Student: The target is a ubiquitin-like domain-containing protein from Cuscuta sect. Cleistogrammica.

Target sequence: MMMMMMMVAVEILTGRWFNVLLGDGATVLDLKKEICVQDKQLPRDRLVLVMDGGGEEQCLMSDDGALLADYGVGDGSHVYLFFTLPPSATSHC

Starting nanobody: QVQLQESGGGLVQAGGSLRLSCAASGNIFIILSSGWYRQAPGKEREFVASIEWSGITFYADSVKGRFTISRDNAKNTVYLQMNSLKPEDTAVYYCAVWGILASNPGRVRQYWGQGTQVTVSS

Folding the sequences together gives this model.
Amino acid sequence: MMMMMMMVAVEILTGRWFNVLLGDGATVLDLKKEICVQDKQLPRDRLVLVMDGGGEEQCLMSDDGALLADYGVGDGSHVYLFFTLPPSATSHC
Amino acid sequence: QVQLQESGGGLVQAGGSLRLSCAASGNIFIILSSGWYRQAPGKEREFVASIEWSGITFYADSVKGRFTISRDNAKNTVYLQMNSLKPEDTAVYYCAVWGILASNPGRVRQYWGQGTQVTVSS
């Protein structure tokens, strides 16, 4: 079976954004890792991803092990990126 | 109910300074980001500055070096210190907060203030 790819737009609220290419079976953790590939200075354990569903409330993507598809993320999806306090301040990208 | 109250706007001469404040009230469990946007007549709302939960700050290129965002966590208040103001900074400034309520911790909502006018005369 051919693996399908999806392009996800990741936006920091400055209006700066970039595209991330992932397999359609990728997890939330895979997306975080790919964000860190594009910007090595970002602390992976501090990234907070929020699915832009277009509605009034947006979905917090809190389960790193979950498939992106489980949050409704697919090709052309838009995700917001925020930065939290670390639960442990021991790692960076 | 979450409410944001902006203050500190007004009329100032070019080269002057203003300090905007945004006080958040209500039952917000976590504030992911607090920030300022502005909208001049006939233009789209544009990003000015934000401070993230982590303390990381972001600025629009047009205000870098002139504006400083800060917060007082004890007061649930975010500030925008605006120095070296230019007529191009004239706009309604809106406070915005991305928050999570304890009653719905899987969801994030964006809250907006009503805006405060900043007018910079030449």
């Amino acid at each position: 079976m051919m693996m399908m790819m999806m392009m996800v737009a990741v936006e920091i609220l400055t209006g700066r954004w970039f595209n991330v290419l992932l397999g359609d079976g990728a997890t939330v953790l895979d997306l975080k890792k790919e964000i860190c590939v594009q910007d090595k200075q970002l602390p992976r354990d501090r990234l907070v991803l929020v699915m832009d569903g277009g509605g009034e409330e947006q979905c917090l993507m809190s389960d790193d092990g979950a498939l992106l598809a489980d949050y409704g993320v697919g090709d052309g999806s838009h995700v917001y990126l925020f930065f939290t306090l670390p639960p442990s301040a021991t790692s960076h990208c | 109910q979450v409410q944001l109250q902006e203050s500190g706007g007004g009329l100032v001469q070019a080269g002057g300074s203003l300090r905007l404040s945004c006080a958040a009230s209500g039952n917000i469990f976590i504030i992911l980001s607090s920030g300022w946007y502005r909208q001049a007549p006939g233009k789209e709302r544009e990003f000015v500055a934000s401070i993230e939960w982590s303390g990381i700050t972001f600025y629009a290129d047009s205000v870098k070096g002139r504006f400083t965002i800060s917060r007082d966590n004890a007061k649930n208040t975010v500030y925008l210190q605006m120095n070296s103001l230019k007529p191009e900074d004239t706009a309604v400034y809106y406070c915005a907060v991305w928050g999570i309520l304890a009653s719905n911790p899987g969801r994030v909502r964006q809250y907006w203030g009503q805006g405060t006018q900043v007018t910079v005369s030449s």

Tutor: All structures and binding outcomes here are computational predictions, not measured results.

Student: The first round makes S33->L and I100->F in the binder. S33, in CDR1, rests against target F82, while I100, in CDR3, grazes target L60. What happens?

Tutor: The variant is far less likely to bind, by the model, and cannot be placed reliably on the target. Added bulk may crowd the interface, but neither replacement can be blamed alone.

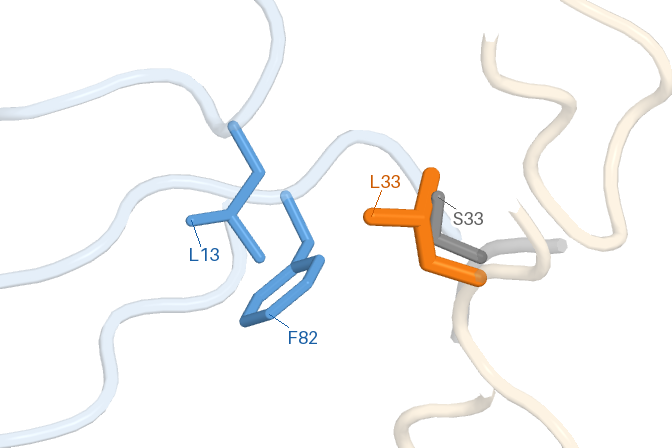
Binder S33->L near target L13 and F82, with the old side chain gray, the new one orange and target residues blue. Here and below, any dashes link polar atoms that lie close in one sampled model; the text counts only contacts that most of the models share.

Student: What about W53->Q in CDR2? The tryptophan lies against target T84 and L85 and shares a backbone hydrogen bond with target F83.

Tutor: The modelled interface improves, and this becomes the working design. Glutamine loses the L85 contact but keeps the backbone bond, and it both touches and hydrogen-bonds to T84. A slimmer, polar side chain probably suits that threonine better.

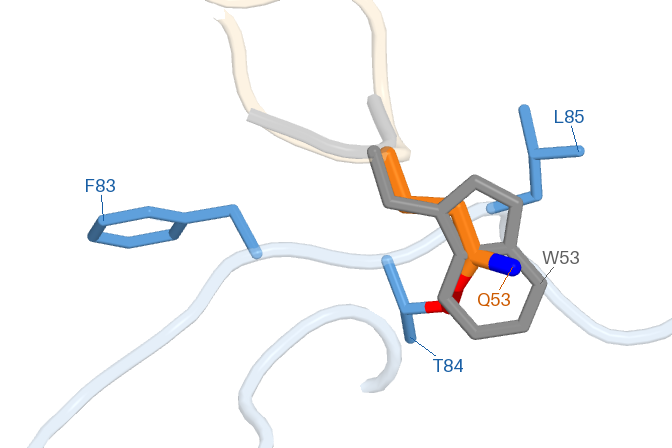
Binder W53->Q beside target F83, T84 and L85.

Student: Next come S33->T, beside target F82, and V108->D in CDR3. The valine sits against target V50 and L60, its backbone bonded to target Q58.

Tutor: That pair is a much poorer predicted binder, with no dependable binding geometry. Pressing a negative charge against two hydrophobic side chains is a plausible cause, though threonine's extra methyl group could contribute.

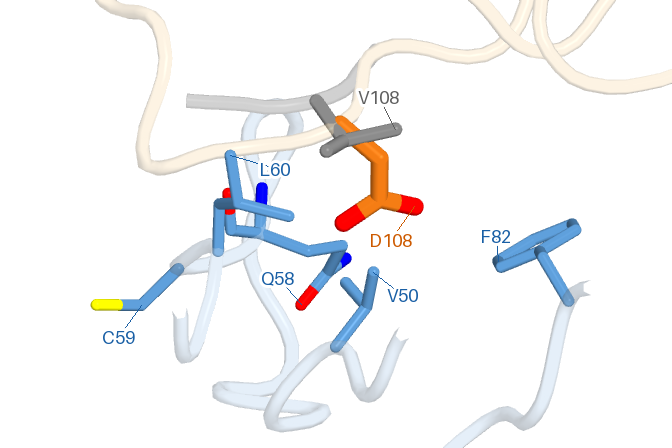
Binder V108->D, superimposed on the earlier design's pose, near target V50, Q58 and L60.

Student: And S54->Q alone? This CDR2 serine touches target F83 and T84 and makes its own backbone hydrogen bond to F83.

Tutor: It is predicted to weaken binding. Glutamine touches target L85 instead, giving up both original contacts and the bond. A small residue here probably lets the two backbones approach closely.

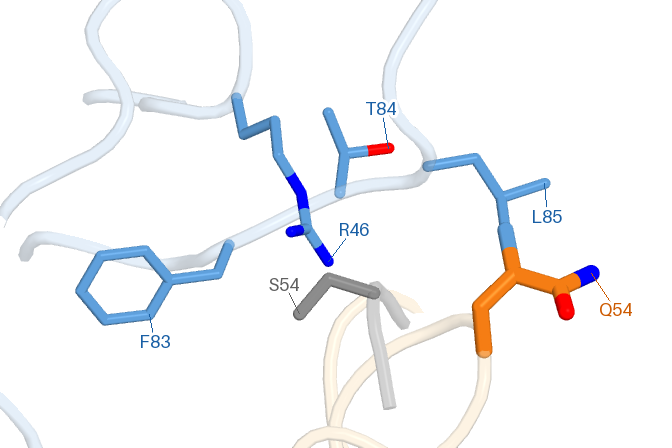
Binder S54->Q among target R46, F83, T84 and L85.

Student: How do F58->I and W98->L fare? F58, in CDR2, covers target I12, T14 and F83, and W98, in CDR3, meets target L13, Y80 and F82.

Tutor: They underperform badly in silico, leaving no trustworthy complex. Both new residues are hydrophobic, so greasiness alone seems insufficient. The breadth of one or both aromatic side chains probably matters.

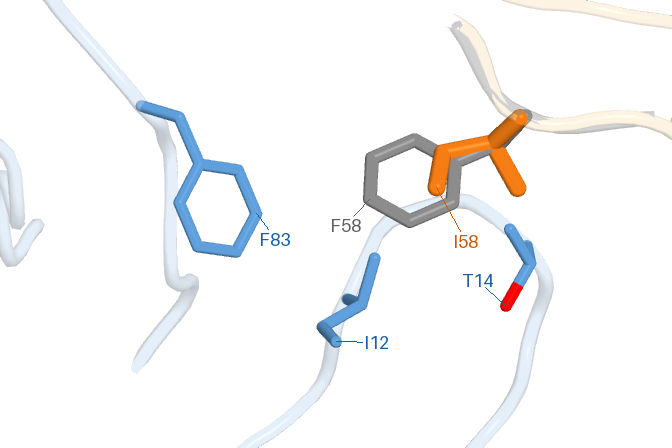
Binder F58->I, overlaid on the earlier design's pose, with target I12, T14 and F83.

Student: Suppose L32->F comes with R109->D. L32, in CDR1, nestles against target V48 and F82. R109, in CDR3, forms a salt bridge with target E56 and touches E57.

Tutor: Predicted binding weakens sharply, and the model cannot settle the binder's position. Aspartate could repel the two glutamates, and phenylalanine may fit leucine's space poorly. This round cannot separate those effects.

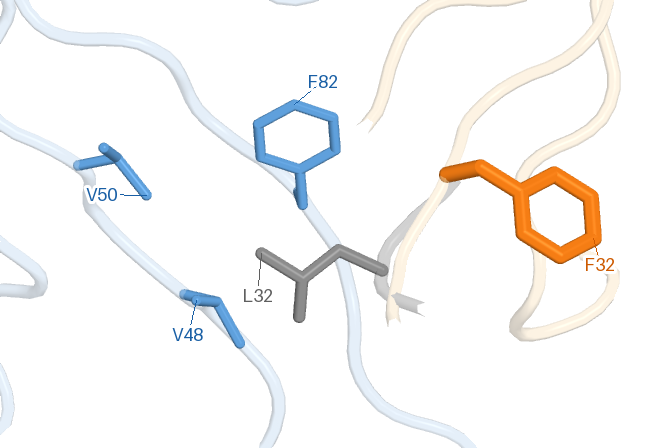
Binder L32->F near target V48, V50 and F82.

Student: What of S33->E with F58->Y? That puts a charge beside target F82 and a hydroxyl on the ring that contacts target I12, T14 and F83.

Tutor: The modelled interface deteriorates greatly. Glutamate touches target L13 and F82, while tyrosine only brushes I12 and F83. Binder Q53 and S54 both lose their backbone bonds to F83, suggesting that added polarity on this mostly hydrophobic surface displaces CDR2.

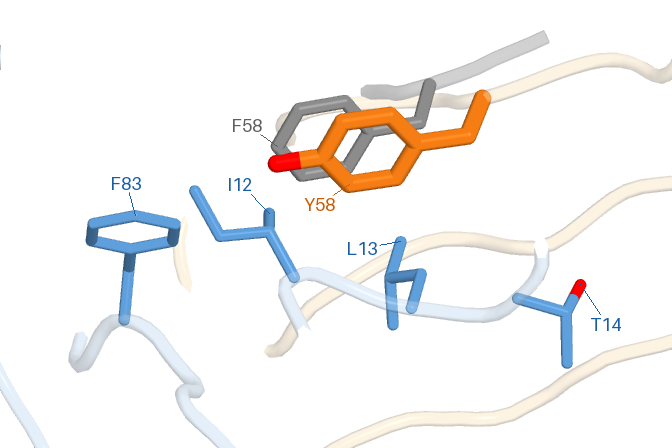
Binder F58->Y with target I12, L13, T14 and F83.

Student: Then L32->W by itself, at the contact with target V48 and F82?

Tutor: By the model, binding becomes far less likely, and no convincing arrangement emerges. Here the loss belongs to one replacement. The likely explanation is that the site accommodates leucine but lacks room for a large, rigid ring.

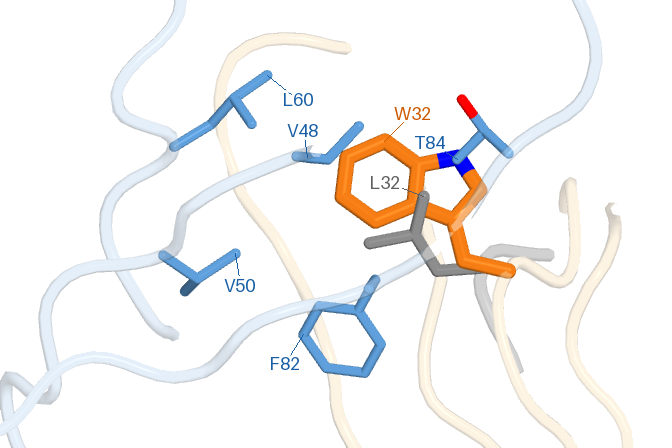
Binder L32->W amid target V48, V50, L60, F82 and T84.

Student: F58->V also comes alone, removing the ring from target I12, T14 and F83. How does it compare?

Tutor: It underperforms the working design in silico. Valine reaches only T14. Binder Q53 now touches target L85 but loses its hydrogen bonds to F83 and T84, so the phenylalanine appears to help position the rest of CDR2.

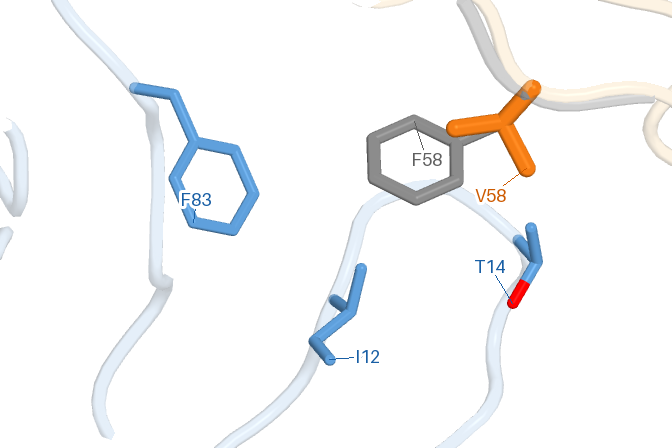
Binder F58->V facing target I12, T14 and F83.

Student: What if S54->Q joins F58->I? Both old residues touch target F83, with serine also meeting T84, and phenylalanine I12 and T14.

Tutor: The result is a far poorer predicted binder. Glutamine contacts target R46, F83 and T84, while isoleucine keeps only I12. Binder positions 53 and 54 lose their backbone bonds to F83. At target E57, binder L101 gains a contact and N104 loses a hydrogen bond. The drop exceeds that from S54->Q alone, suggesting an added cost for removing the ring.

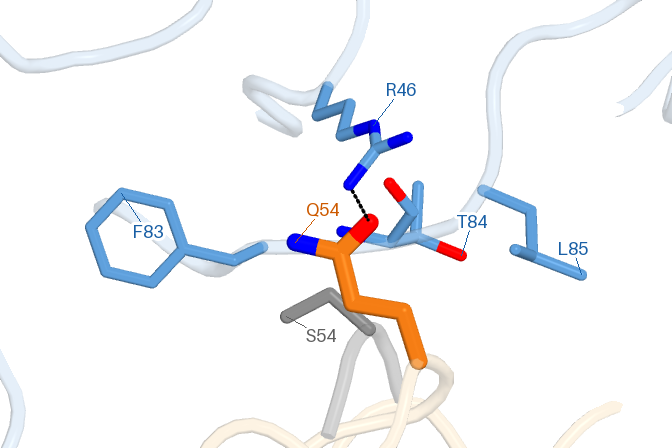
Binder S54->Q near target R46, F83, T84 and L85.

Student: Now E52->F and R109->K. E52, in CDR2, leans on target F83 and hydrogen-bonds to its backbone, while R109 pairs with target E56 and touches E57.

Tutor: Predicted binding is about unchanged, so neither is kept. Phenylalanine contacts target I12, F82 and F83 without the hydrogen bond, and lysine retains E57 without the salt bridge. Binder Y37 gains a bond to the target L13 backbone, but binder L32 leaves target V48 and binder Q53 loses its bond to target T84. Gains and losses may cancel.

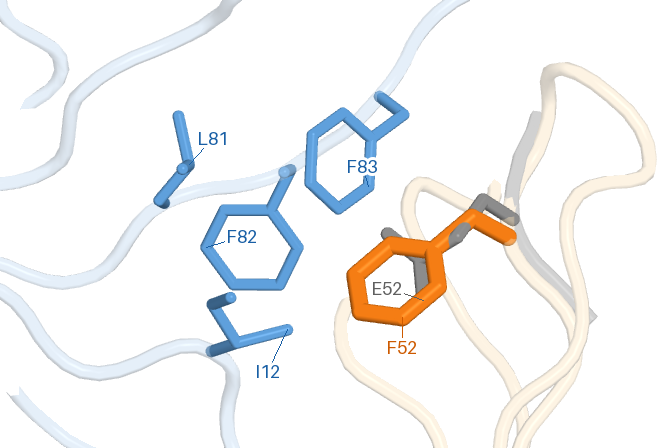
Binder E52->F beside target I12, L81, F82 and F83.

Student: How about I56->L and P105->L? I56, in CDR2, rests on target F83, and P105, in CDR3, skims target L60.

Tutor: Together they outperform in silico, and both enter the working design. Each leucine keeps its predecessor's contact. Elsewhere, binder I100 settles against target L60 and binder L101 against target E57, while binder N104 and R109 lose their interactions with E57. Removing proline may let CDR3 resettle, but the credit cannot be divided.

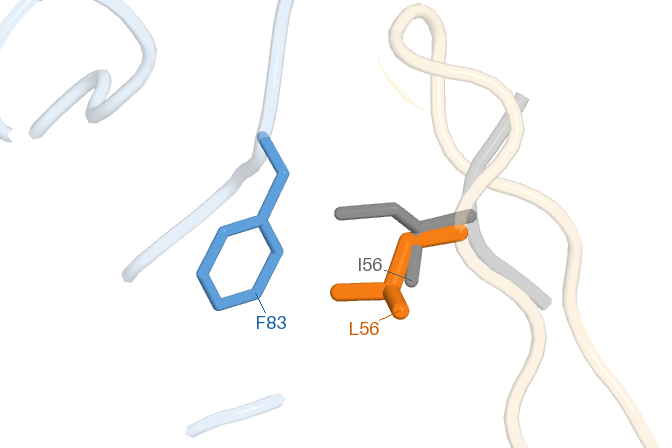
Binder I56->L next to target F83.

Student: Another round pairs L32->F, against target V48 and F82, with R107->K. That CDR3 arginine lightly touches target E57, Q58 and C59.

Tutor: This variant is much less likely to bind, by the model, and its placement is uncertain. Lysine preserves the charge at a marginal contact, so suspicion falls on position 32, in keeping with the tryptophan result.

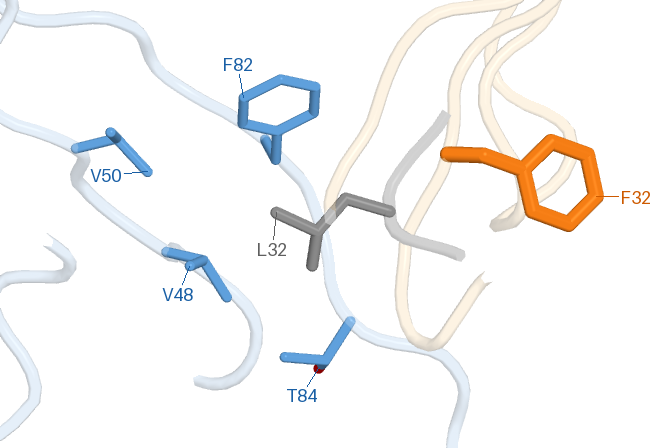
Binder L32->F with target V48, V50, F82 and T84.

Student: And S54->R with R107->W? The serine has its backbone bond and contacts at target F83 and T84, and the arginine skirts target E57 through C59.

Tutor: They are predicted to weaken binding severely, with no reliable complex to inspect. Arginine may be too large at 54, as glutamine seems to be, though tryptophan could also disturb CDR3.

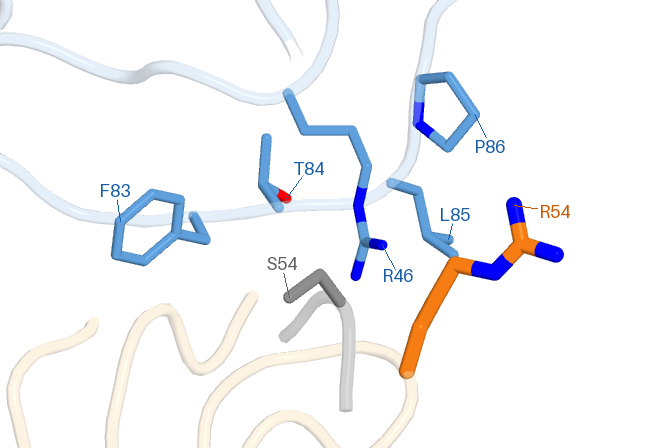
Binder S54->R among target R46, F83, T84, L85 and P86.

Student: What follows from E52->K and L56->Q? Both old residues lie against target F83, and E52 also bonds to its backbone.

Tutor: The pair underperforms heavily in silico, and no credible bound arrangement remains. Reversing the charge could break that hydrogen bond, while glutamine offers the target's ring a less hydrophobic neighbour. Either could be responsible.

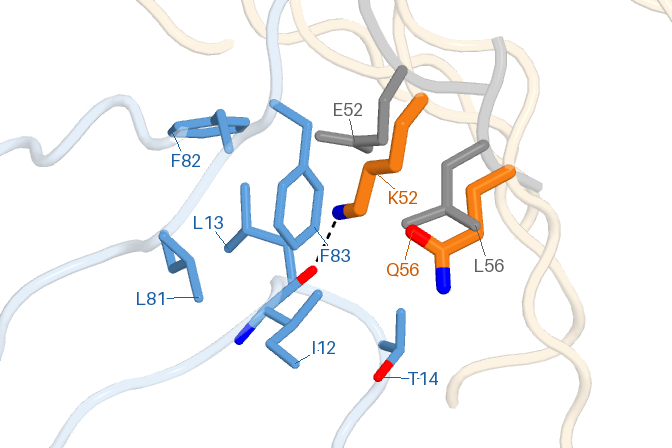
Binder E52->K and L56->Q near target I12 through T14 and L81 through F83.

Student: Consider S54->I, at the backbone pairing with target F83, plus R109->Q. In this working design, R109 only grazes target E56.

Tutor: The modelled interface deteriorates markedly. Isoleucine touches target F83, T84 and L85 but lacks the backbone bond, and glutamine still grazes E56. Binder I100 and L101 lose their contacts with target L60 and E57. Extra side-chain contact seems a poor substitute for backbone pairing, although the lost positive charge may matter too.

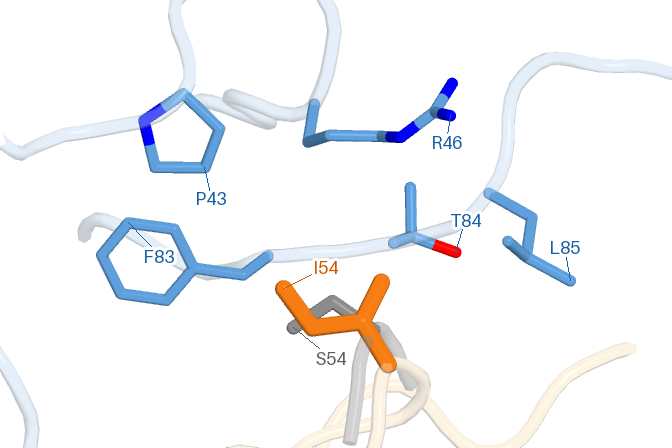
Binder S54->I with target P43, R46, F83, T84 and L85.

Student: What about I30->L in CDR1 and Q110->R in CDR3? Neither old residue touches the target consistently.

Tutor: This is a better predicted binder, and both replacements are kept. L30 still has no lasting contact, R110 just reaches target E56, and binder Q53 gains a hydrogen bond to the target L85 backbone. More positive charge near the glutamate may help, but these contacts do not fully explain the gain.

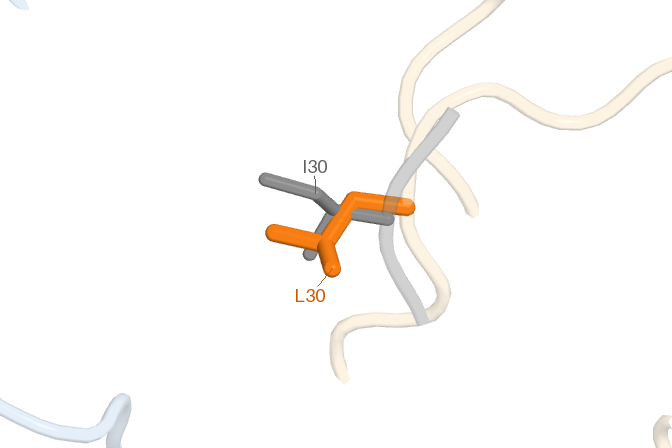
Binder I30->L, with no target residue near enough to show.

Student: Which design comes out best overall?

Tutor: The one carrying I30->L, W53->Q, I56->L, P105->L and Q110->R. It far outperforms the starting nanobody in silico, though confidence in its predicted interface is moderate.

Final sequence: QVQLQESGGGLVQAGGSLRLSCAASGNIFLILSSGWYRQAPGKEREFVASIEQSGLTFYADSVKGRFTISRDNAKNTVYLQMNSLKPEDTAVYYCAVWGILASNLGRVRRYWGQGTQVTVSS

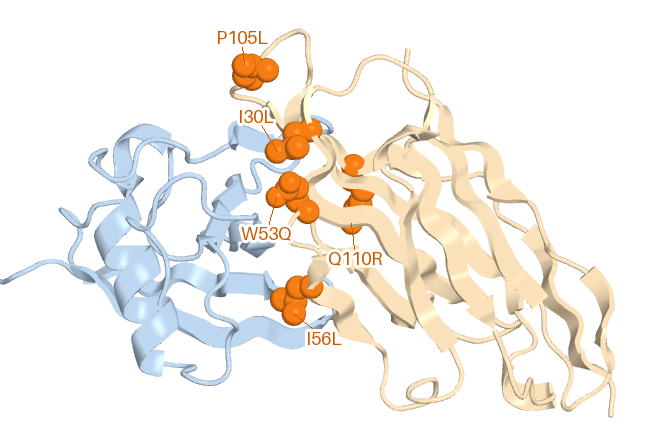
The whole final complex, with the target pale blue, the binder pale orange and side chains that differ from the start as orange spheres.

Student: So what does this target want from a binder?

Tutor: The predictions favor closely fitted hydrophobic contacts around target F82 and F83, supported by backbone pairing. On the binder, that means leucine at 32, phenylalanine at 58 and a small serine at 54, with glutamine preferred to tryptophan at 53.

Evidence from paired replacements is less direct, but it favors keeping binder S33 small, W98 aromatic, position 56 aliphatic and V108 hydrophobic against target V50 and L60. Positive charge at binder 109 and 110 appears to suit target E56. Binder F47, against target L13 and T14, and G106, backbone-bonded to target L60, also belong to the modelled interface but are never varied.

The predictions argue against aromatic bulk at binder 32, larger residues at 54 and shrinking 58. More tentatively, they disfavor lysine at 52, acidic residues against the target's hydrophobic surface, and changes that pull CDR2 out of its backbone bonds with target F83.